# Shaping a nanobody against molybdopterin-guanine dinucleotide biosynthesis protein A

The target is molybdopterin-guanine dinucleotide biosynthesis protein A from Chloroflexales.

Target sequence: MFARVQSVEPSDGQRVRVVFTTGEEREIDLSPYIATGPIFALVRTDPAFFRTVFVDGGTVAWPNGADIDPDVLYHGRTPPWAEATLYTEESRSR

Starting nanobody, numbered sequentially along the chain: QVQLQESGGGLVQPGGSLRLSCAASGTDSSLDFMGWYRQAPGKERELVASITRDDYIIYAESVEGRFTISRDNVKNTLYLQMNSLKPEDTAMYYCRDYRRSSWGQGTQVTVSS

Structure prediction before any mutation:
């Protein structure tokens, strides 16, 4: 079963409250996922822009086209081999 | 479900102005989180402007200073005032409701001398 996002609401800081299609609800710190990459620049540096987050086709997305794979959010931590190279290049999205 | 209908497009000379409207109707037609997008032939659809419930506004760099997004919560209508139009602004313009994942059918804007 692949996790998809049913709803997302901004919380404090760079956190969001997500309901997955599995019915599970979590509050997730997005800071590790938005820390690098040009497309996330406004997401990480402008608190008002961060709060424009919405659900786009089951992903967590922003109006400028930035998005985060819901499976990454559902599983939480990335594998150790990815920690030093986390970028918006989205090696998993394309 | 919400239905979105754009209007106000047309043919205009460079330097001219147009005002686009997007009327929302349906069971829950409030304009909490809305945007305008455009698509030129052969290109991907791109963000033009967005507005949130708290009136936070985003503009694409290419239109900032020339375009103004606004809404009328009594009429449930979103607007895009487009001034100082350029040939590069030629595109089909769509409104989007982010909360309800809905798009309008689009209105054509053509800027030609």
């Amino acid at each position: 079963m692949f996790a998809r996002v049913q709803s997302v609401e901004p919380s404090d800081g760079q956190r969001v409250r997500v309901v997955f299609t599995t019915g599970e609800e979590r509050e997730i710190d997005l800071s590790p996922y938005i820390a690098t990459g040009p497309i996330f620049a406004l997401v990480r540096t402008d608190p008002a822009f961060f709060r424009t987050v919405f659900v786009d086709g089951g992903t967590v997305a922003w109006p400028n086209g930035a998005d985060i794979d819901p499976d990454v959010l559902y599983h939480g931590r990335t594998p150790p081999w990815a920690e030093a190279t986390l970028y918006t290049e989205e090696s998993r999205s394309r | 479900q919400v239905q979105l209908q754009e209007s106000g497009g047309g043919l205009v000379q460079p330097g001219g102005s147009l005002r686009l409207s997007c009327a929302a109707s349906g069971t829950d037609s409030s304009l909490d989180f809305m945007g305008w997008y455009r698509q030129a032939p052969g290109k991907e659809r791109e963000l033009v402007a967005s507005i949130t419930r708290d009136d936070y506004i985003i503009y694409a760099e290419s239109v900032e200073g020339r375009f103004t997004i606004s809404r009328d919560n009594v009429k449930n209508t979103l607007y895009l005032q487009m001034n100082s139009l350029k040939p590069e602004d030629t595109a089909m313009y769509y409104c989007r409701d982010y909360r309800r994942s809905s798009w309008g059918q689009g209105t054509q804007v053509t800027v030609s001398s």

Every structure and binding verdict here comes from computation, and none has been measured in an experiment.

## 1. Ser50Ile

Problem: Is Ser50Ile predicted to enhance affinity, reduce it or leave it alone?

Solution: It is modelled as affinity-neutral, so the starting design remains the incumbent. In the binder's CDR2, Ser50 only grazes target Pro63, whereas isoleucine packs against target Phe49 and Pro63. Losses nearby may cancel that gain: binder Phe33 leaves target Pro63, and binder Ile58 leaves target Thr52.

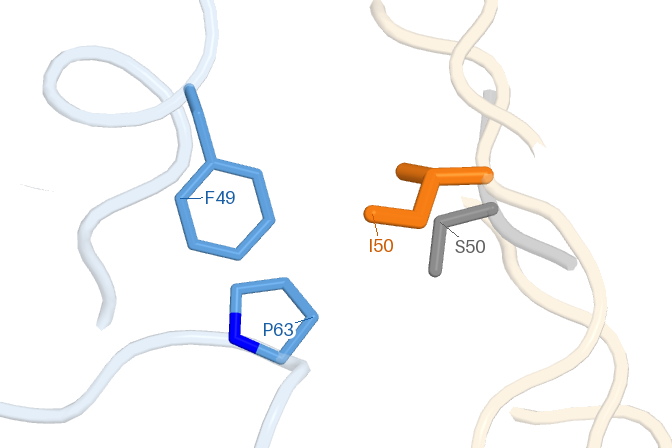
Ser50Ile, with the old side chain in gray, the new one in orange, and target Phe49 and Pro63 in blue. Dashes in these pictures mark polar contacts in a single prediction; only those that persist from model to model count as bonds in the text.

## 2. Tyr56Gly, Ile58Phe, Tyr98His

Problem: Would dropping this mutant from the panel mean missing a better binder?

Solution: No, predicted binding declines steeply, and no reliable pose emerges. Binder Tyr56 normally hydrogen-bonds to target Asp46 and lies against the target's helical Ala48, Phe49 and Thr52. Glycine has no side chain to do either job, though the other replacements may share the blame.

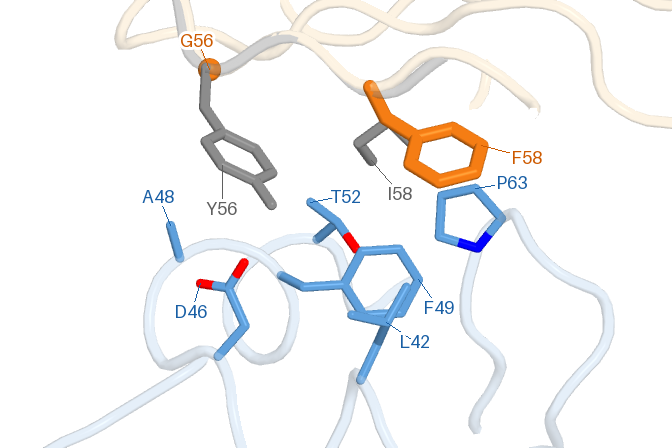
Tyr56Gly and Ile58Phe overlaid on the incumbent's pose, near target Asp46, Ala48, Phe49 and Thr52.

## 3. Asp32Asn, Ile58Tyr, Tyr98Phe

Problem: Do these replacements disrupt association with the target?

Solution: Yes, modelled association is badly disrupted, leaving the pose uncertain. Binder Asp32 has no steady contact to lose. Tyrosine may be too bulky where binder Ile58 meets target Phe49 and Thr52, or binder Tyr98 may need its hydroxyl.

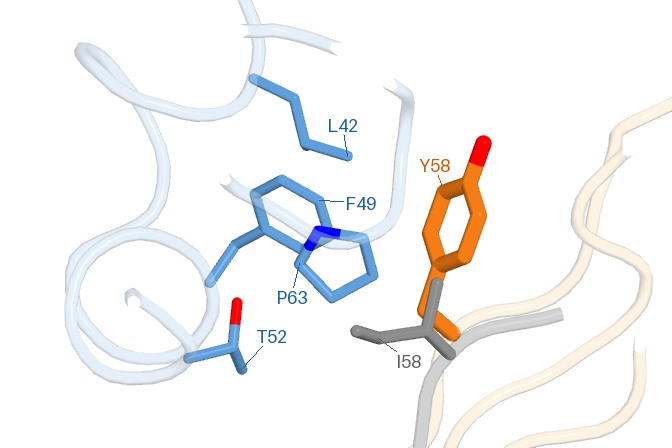
Ile58Tyr beside target Leu42, Phe49, Thr52 and Pro63.

## 4. Tyr56His, Ile58Phe, Ser101Pro

Problem: Does this mutant represent an improvement in binding?

Solution: No, it is a predicted regression, without a dependable pose. Histidine may fall short of target Asp46, which binder Tyr56 reaches, while proline could reshape CDR3 where binder Ser101 brushes target Val55. Neither effect can be separated from Ile58Phe.

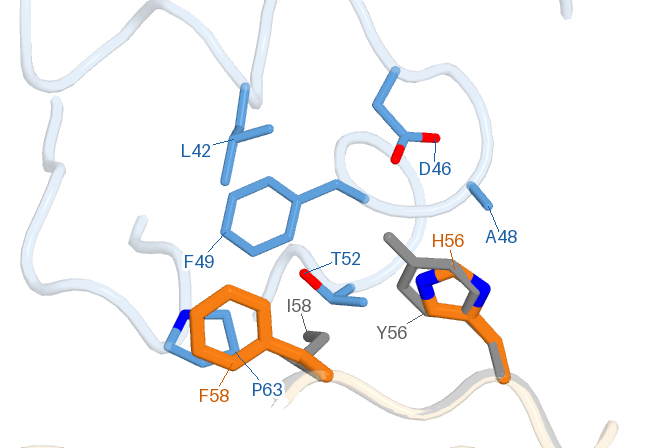
Tyr56His and Ile58Phe overlaid on the incumbent's pose, near target Asp46, Phe49 and Thr52.

## 5. Tyr56Arg, Arg96Asn, Tyr98Ile

Problem: What is the call on this trio: keep, cut or indifferent?

Solution: Cut; computed binding worsens greatly, and the binder cannot be placed with confidence. In the incumbent, Arg96 and Tyr98 both rest on target Phe54, and Arg96 forms a salt bridge with target Asp56. Neutral asparagine cannot supply that charge, one plausible cost of changing three contact residues together.

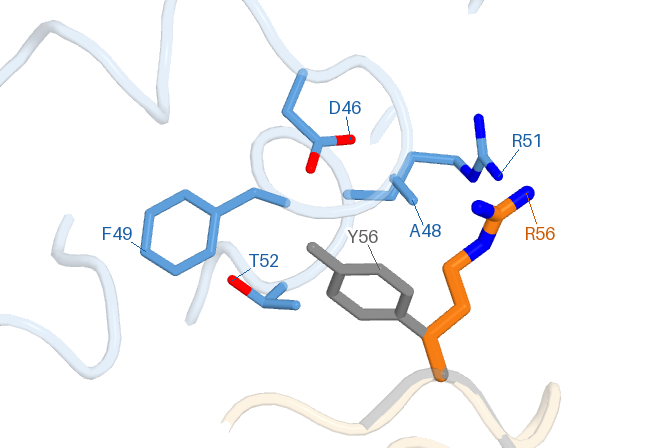
Tyr56Arg overlaid on the incumbent's pose, near target Asp46, Phe49, Arg51 and Thr52.

## 6. Thr52Ser

Problem: Is the binder's Thr52Ser affinity-enhancing, affinity-reducing or affinity-neutral?

Solution: Affinity-reducing, by prediction, with an unresolved pose. Binder Thr52 only skims the target's own Thr52, so contacts do not explain the decline. Its branched side chain might help hold CDR2 in shape.

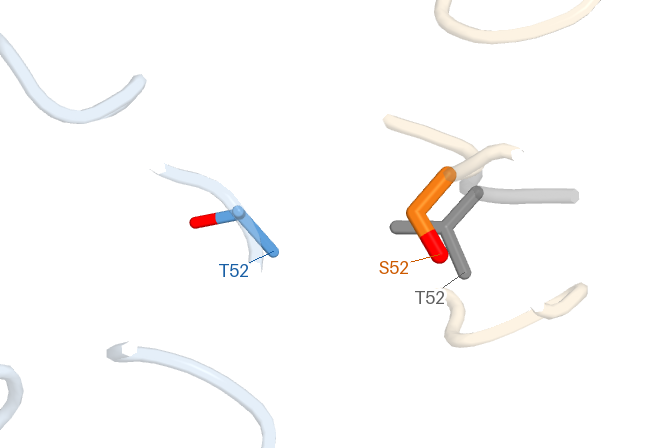
The binder's Thr52Ser opposite target Thr52.

## 7. Phe33His, Ser50Phe, Ser101Asp

Problem: If this mutant leaves the panel, does a better binder go with it?

Solution: No, drop it; binding is expected to fall sharply, and no convincing pose appears. Binder Phe33, in CDR1, nestles against target Thr52, Phe54 and Pro63. A polar ring there, extra bulk at binder position 50 or a new negative charge at 101 could each be responsible.

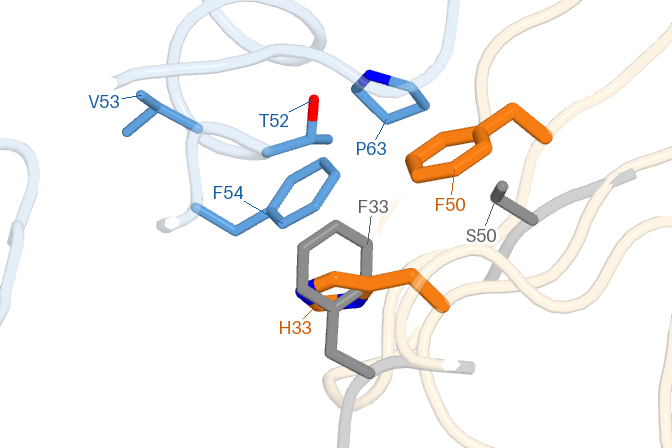
Phe33His and Ser50Phe with target Thr52, Val53, Phe54 and Pro63.

## 8. Arg96His

Problem: Does Arg96His disrupt the binder's association with the target?

Solution: Yes, severely in the model, which finds no trustworthy pose. This time the binder's arginine changes alone. Histidine is shorter and mostly uncharged, so it probably cannot both lie along target Phe54 and pair with target Asp56 on the same strand.

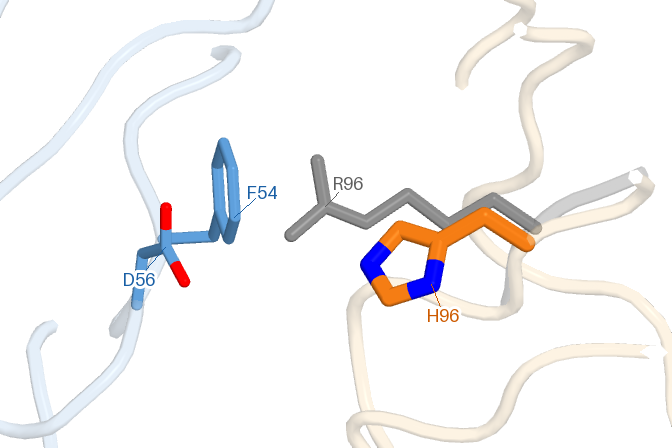
Arg96His beside target Phe54 and Asp56.

## 9. Phe33His

Problem: Is Phe33His on its own an improvement?

Solution: No, predicted binding regresses and the pose becomes doubtful. Histidine keeps a flat ring but is smaller and more polar than phenylalanine, which likely makes it a poorer cover for the nonpolar faces of target Phe54 and Pro63.

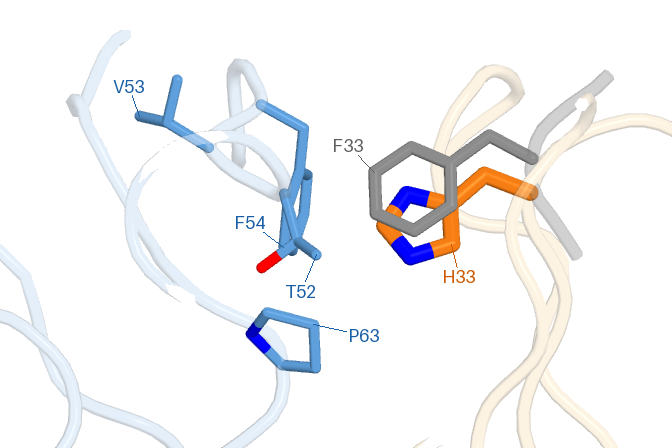
Phe33His near target Thr52, Val53, Phe54 and Pro63.

## 10. Ile58His

Problem: Keep, cut or indifferent on Ile58His?

Solution: Keep; modelled binding improves, and this mutant becomes the incumbent. Binder Ile58 touches target Phe49 and Thr52, while histidine retains only Phe49. The contacts alone do not explain the gain, though a compact ring may sit well beside that aromatic side chain.

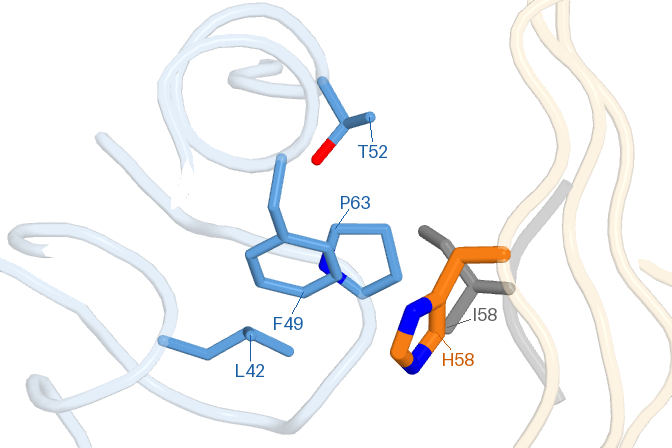
Ile58His with target Leu42, Phe49, Thr52 and Pro63.

## 11. Asp32Asn, Phe33Trp, Tyr98Pro

Problem: Does this combination count as affinity-enhancing, affinity-reducing or affinity-neutral?

Solution: It is computed to be strongly affinity-reducing, with no settled pose. Binder Phe33 and Tyr98 both contact target Phe54 and Pro63. Enlarging one and swapping the other for proline may spoil that fit in this background, but no replacement is isolated.

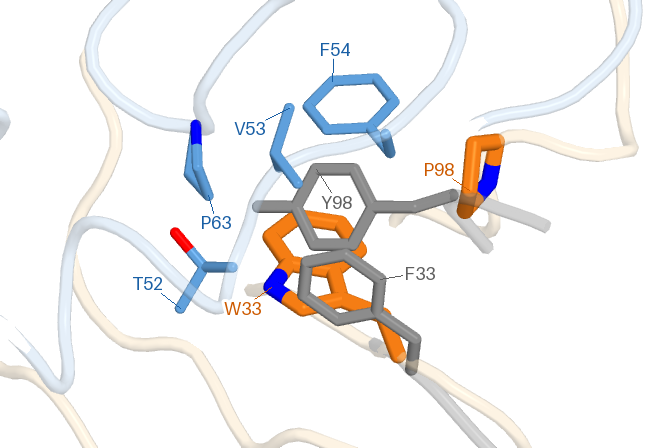
Phe33Trp and Tyr98Pro overlaid on the incumbent's pose, near target Thr52, Phe54 and Pro63.

## 12. Ser50Ile

Problem: With His58 in the binder, would skipping Ser50Ile mean missing a better design?

Solution: Yes, keep it; it is predicted to bind better and joins His58 in the incumbent. Where serine hardly reaches target Pro63, isoleucine now presses against target Phe49, Thr52 and Pro63. Unlike in mutant 1, no neighbouring contact is lost, which may be why the added hydrophobic surface now pays off.

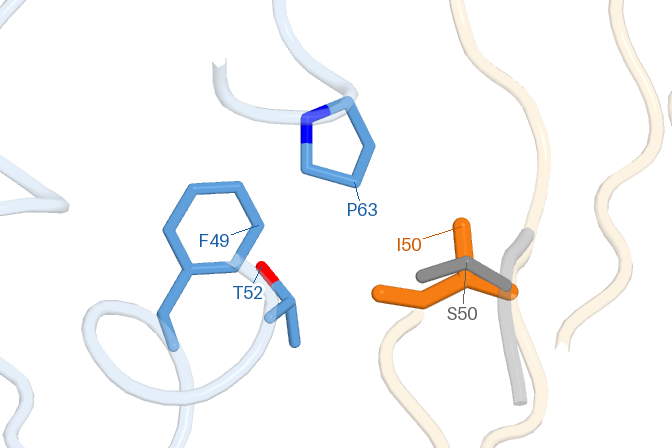
Ser50Ile among target Phe49, Thr52 and Pro63.

## 13. Tyr98Pro

Problem: Does Tyr98Pro interfere with association?

Solution: Yes, predicted association suffers heavily. Proline keeps tyrosine's contact with target Phe54 but gives up target Pro63. Binder Arg96 loses both target Phe54 and its salt bridge to Asp56, and binder Ile50 loses target Thr52. New contacts, from binder His58 to target Leu42 and binder Arg99 to target Phe54, apparently cannot compensate.

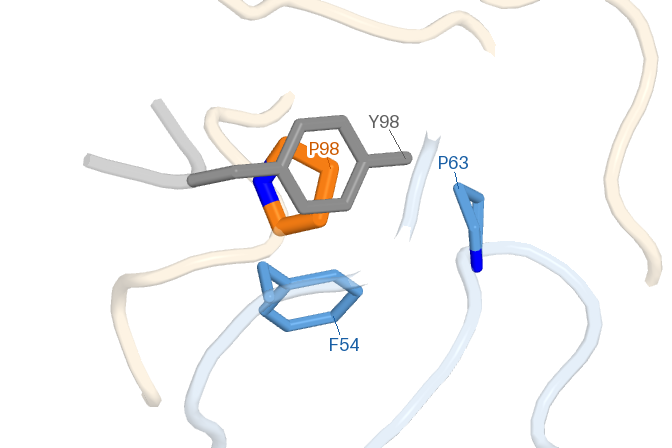
Tyr98Pro beside target Phe54 and Pro63.

## 14. Phe33Trp

Problem: Does the Phe33Trp mutant improve on the incumbent's binding?

Solution: No, the prediction is a large regression, and the binder's placement is unclear. With its present neighbours, tryptophan may be too big for the space phenylalanine occupies against target Thr52, Phe54 and Pro63.

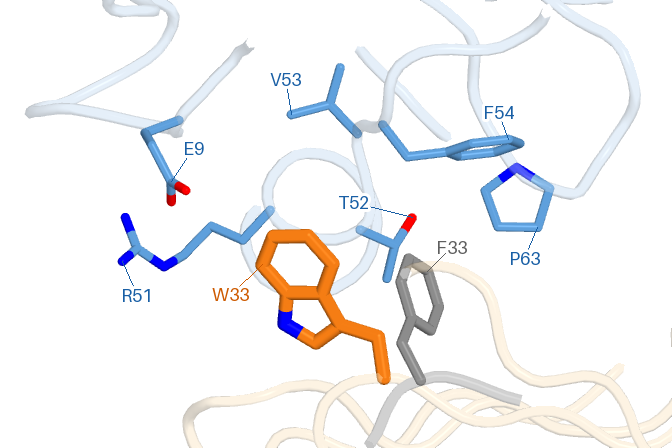
Phe33Trp with target Glu9, Arg51, Thr52, Val53, Phe54 and Pro63.

## 15. Tyr98Arg

Problem: What is the verdict on Tyr98Arg: keep, cut or indifferent?

Solution: Cut; expected binding is far worse, and no firm pose is found. A flexible, charged side chain seems a poor substitute for a ring lying on target Phe54 and Pro63. It also adds positive charge near binder Arg96 and Arg99.

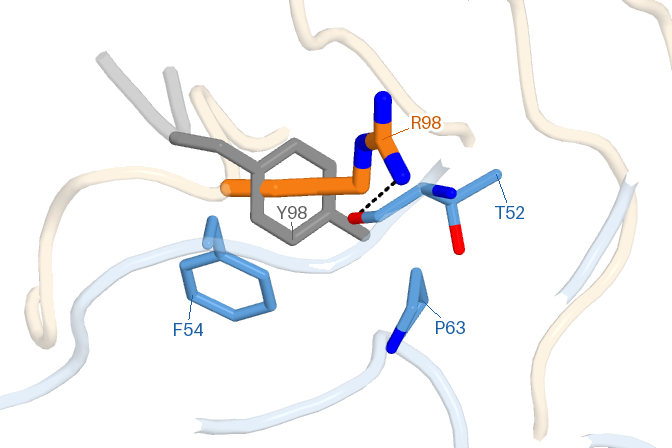
Tyr98Arg near target Thr52, Phe54 and Pro63.

## 16. Asp32Asn

Problem: Should Asp32Asn be classed as enhancing, reducing or neutral for affinity?

Solution: Neutral in the prediction, so the incumbent keeps Asp32. Neither side chain makes a lasting target contact, which probably explains why removing the charge matters little.

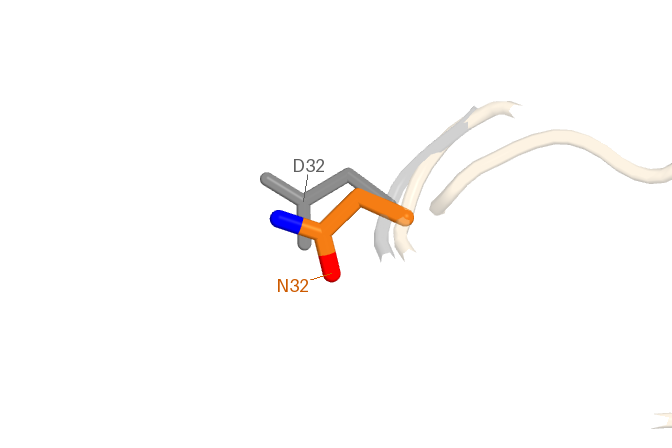
Asp32Asn, with no target residue near enough to draw.

## 17. Phe33Trp, Tyr98Pro, Arg99Ser

Problem: Would leaving this mutant off the panel mean missing a better binder?

Solution: Yes, keep it; computed binding improves, and all three replacements enter the incumbent. Binder Trp33 retains phenylalanine's contacts with target Thr52, Phe54 and Pro63 and adds a hydrogen bond to that threonine's backbone. Binder Pro98 holds target Phe54 but releases Pro63, against which binder Tyr37 now packs. Binder Tyr56 trades packing on target Thr52 for Asp46, and binder His58 moves from target Phe49 to Leu42.

Neither arginine nor serine at binder position 99 steadily touches the target here. In mutant 13, however, Arg99 moves onto target Phe54 as binder Arg96 loses its grip. Serine may remove that competition, since the salt bridge now survives, but Arg99Ser is not tested alone.

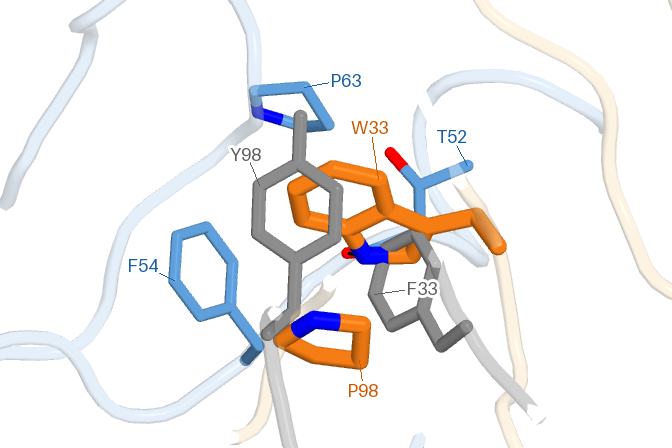
Phe33Trp and Tyr98Pro with target Thr52, Phe54 and Pro63.

## 18. Pro98Ser

Problem: Does Pro98Ser disrupt association with the target?

Solution: Yes, modelled association is much weaker, with no clear pose, so proline stays. Serine offers less nonpolar surface to target Phe54 and frees the backbone, which may loosen CDR3.

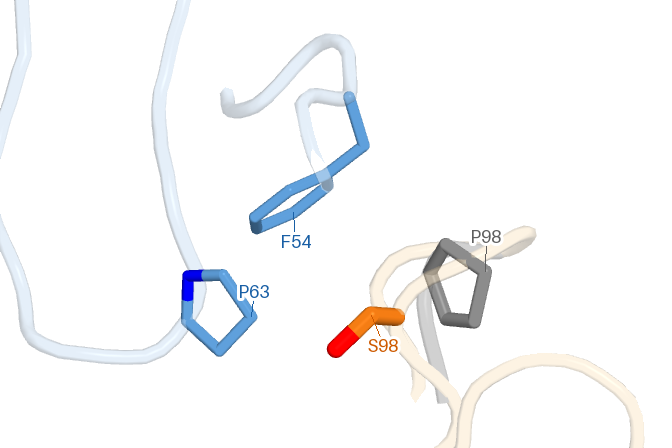
Pro98Ser overlaid on the incumbent's pose, beside target Phe54 and Pro63.

## What the target wants

The best design is mutant 17, carrying Phe33Trp, Ser50Ile, Ile58His, Tyr98Pro and Arg99Ser. It is predicted to bind far better than the start, although confidence in its interface is only moderate.

Final sequence: QVQLQESGGGLVQPGGSLRLSCAASGTDSSLDWMGWYRQAPGKERELVAIITRDDYIHYAESVEGRFTISRDNVKNTLYLQMNSLKPEDTAMYYCRDPSRSSWGQGTQVTVSS

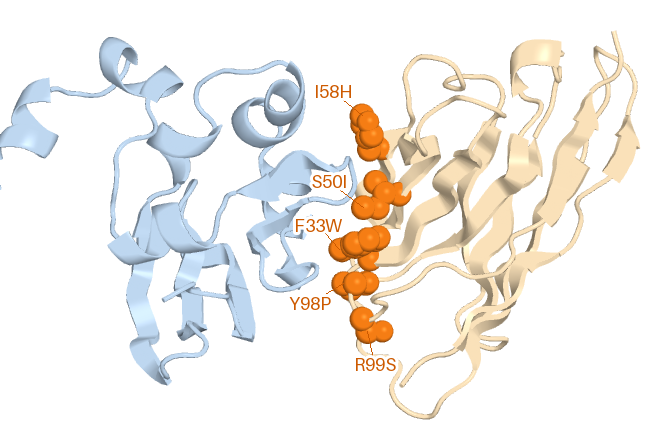
The final complex, with the target in pale blue, the binder in pale orange and the changed side chains as orange spheres.

The predictions favor nonpolar cover for target Thr52, Phe54 and Pro63, supplied by a large aromatic at binder position 33 and isoleucine at 50. The framework helps too: binder Tyr37 hydrogen-bonds to the backbone of target Pro63, and binder Leu47 rests against target Pro63 and Asn64, though neither is varied.

Polar anchors flank that patch. Arginine at binder position 96 has the length and charge to pair with target Asp56. Tyrosine at binder position 56 reaches target Asp46 while covering the helix, although it is only ever replaced alongside other residues. At binder position 58, histidine is preferred to isoleucine.

The models disfavor histidine at binder positions 33 and 96, serine at 52, and arginine or serine at 98, where tyrosine or proline provides a ring against target Phe54. They also warn against judging a replacement outside its context. Phe33Trp and Tyr98Pro each do badly alone, and are favored only together, in a binder that also carries Ser99, Ile50 and His58.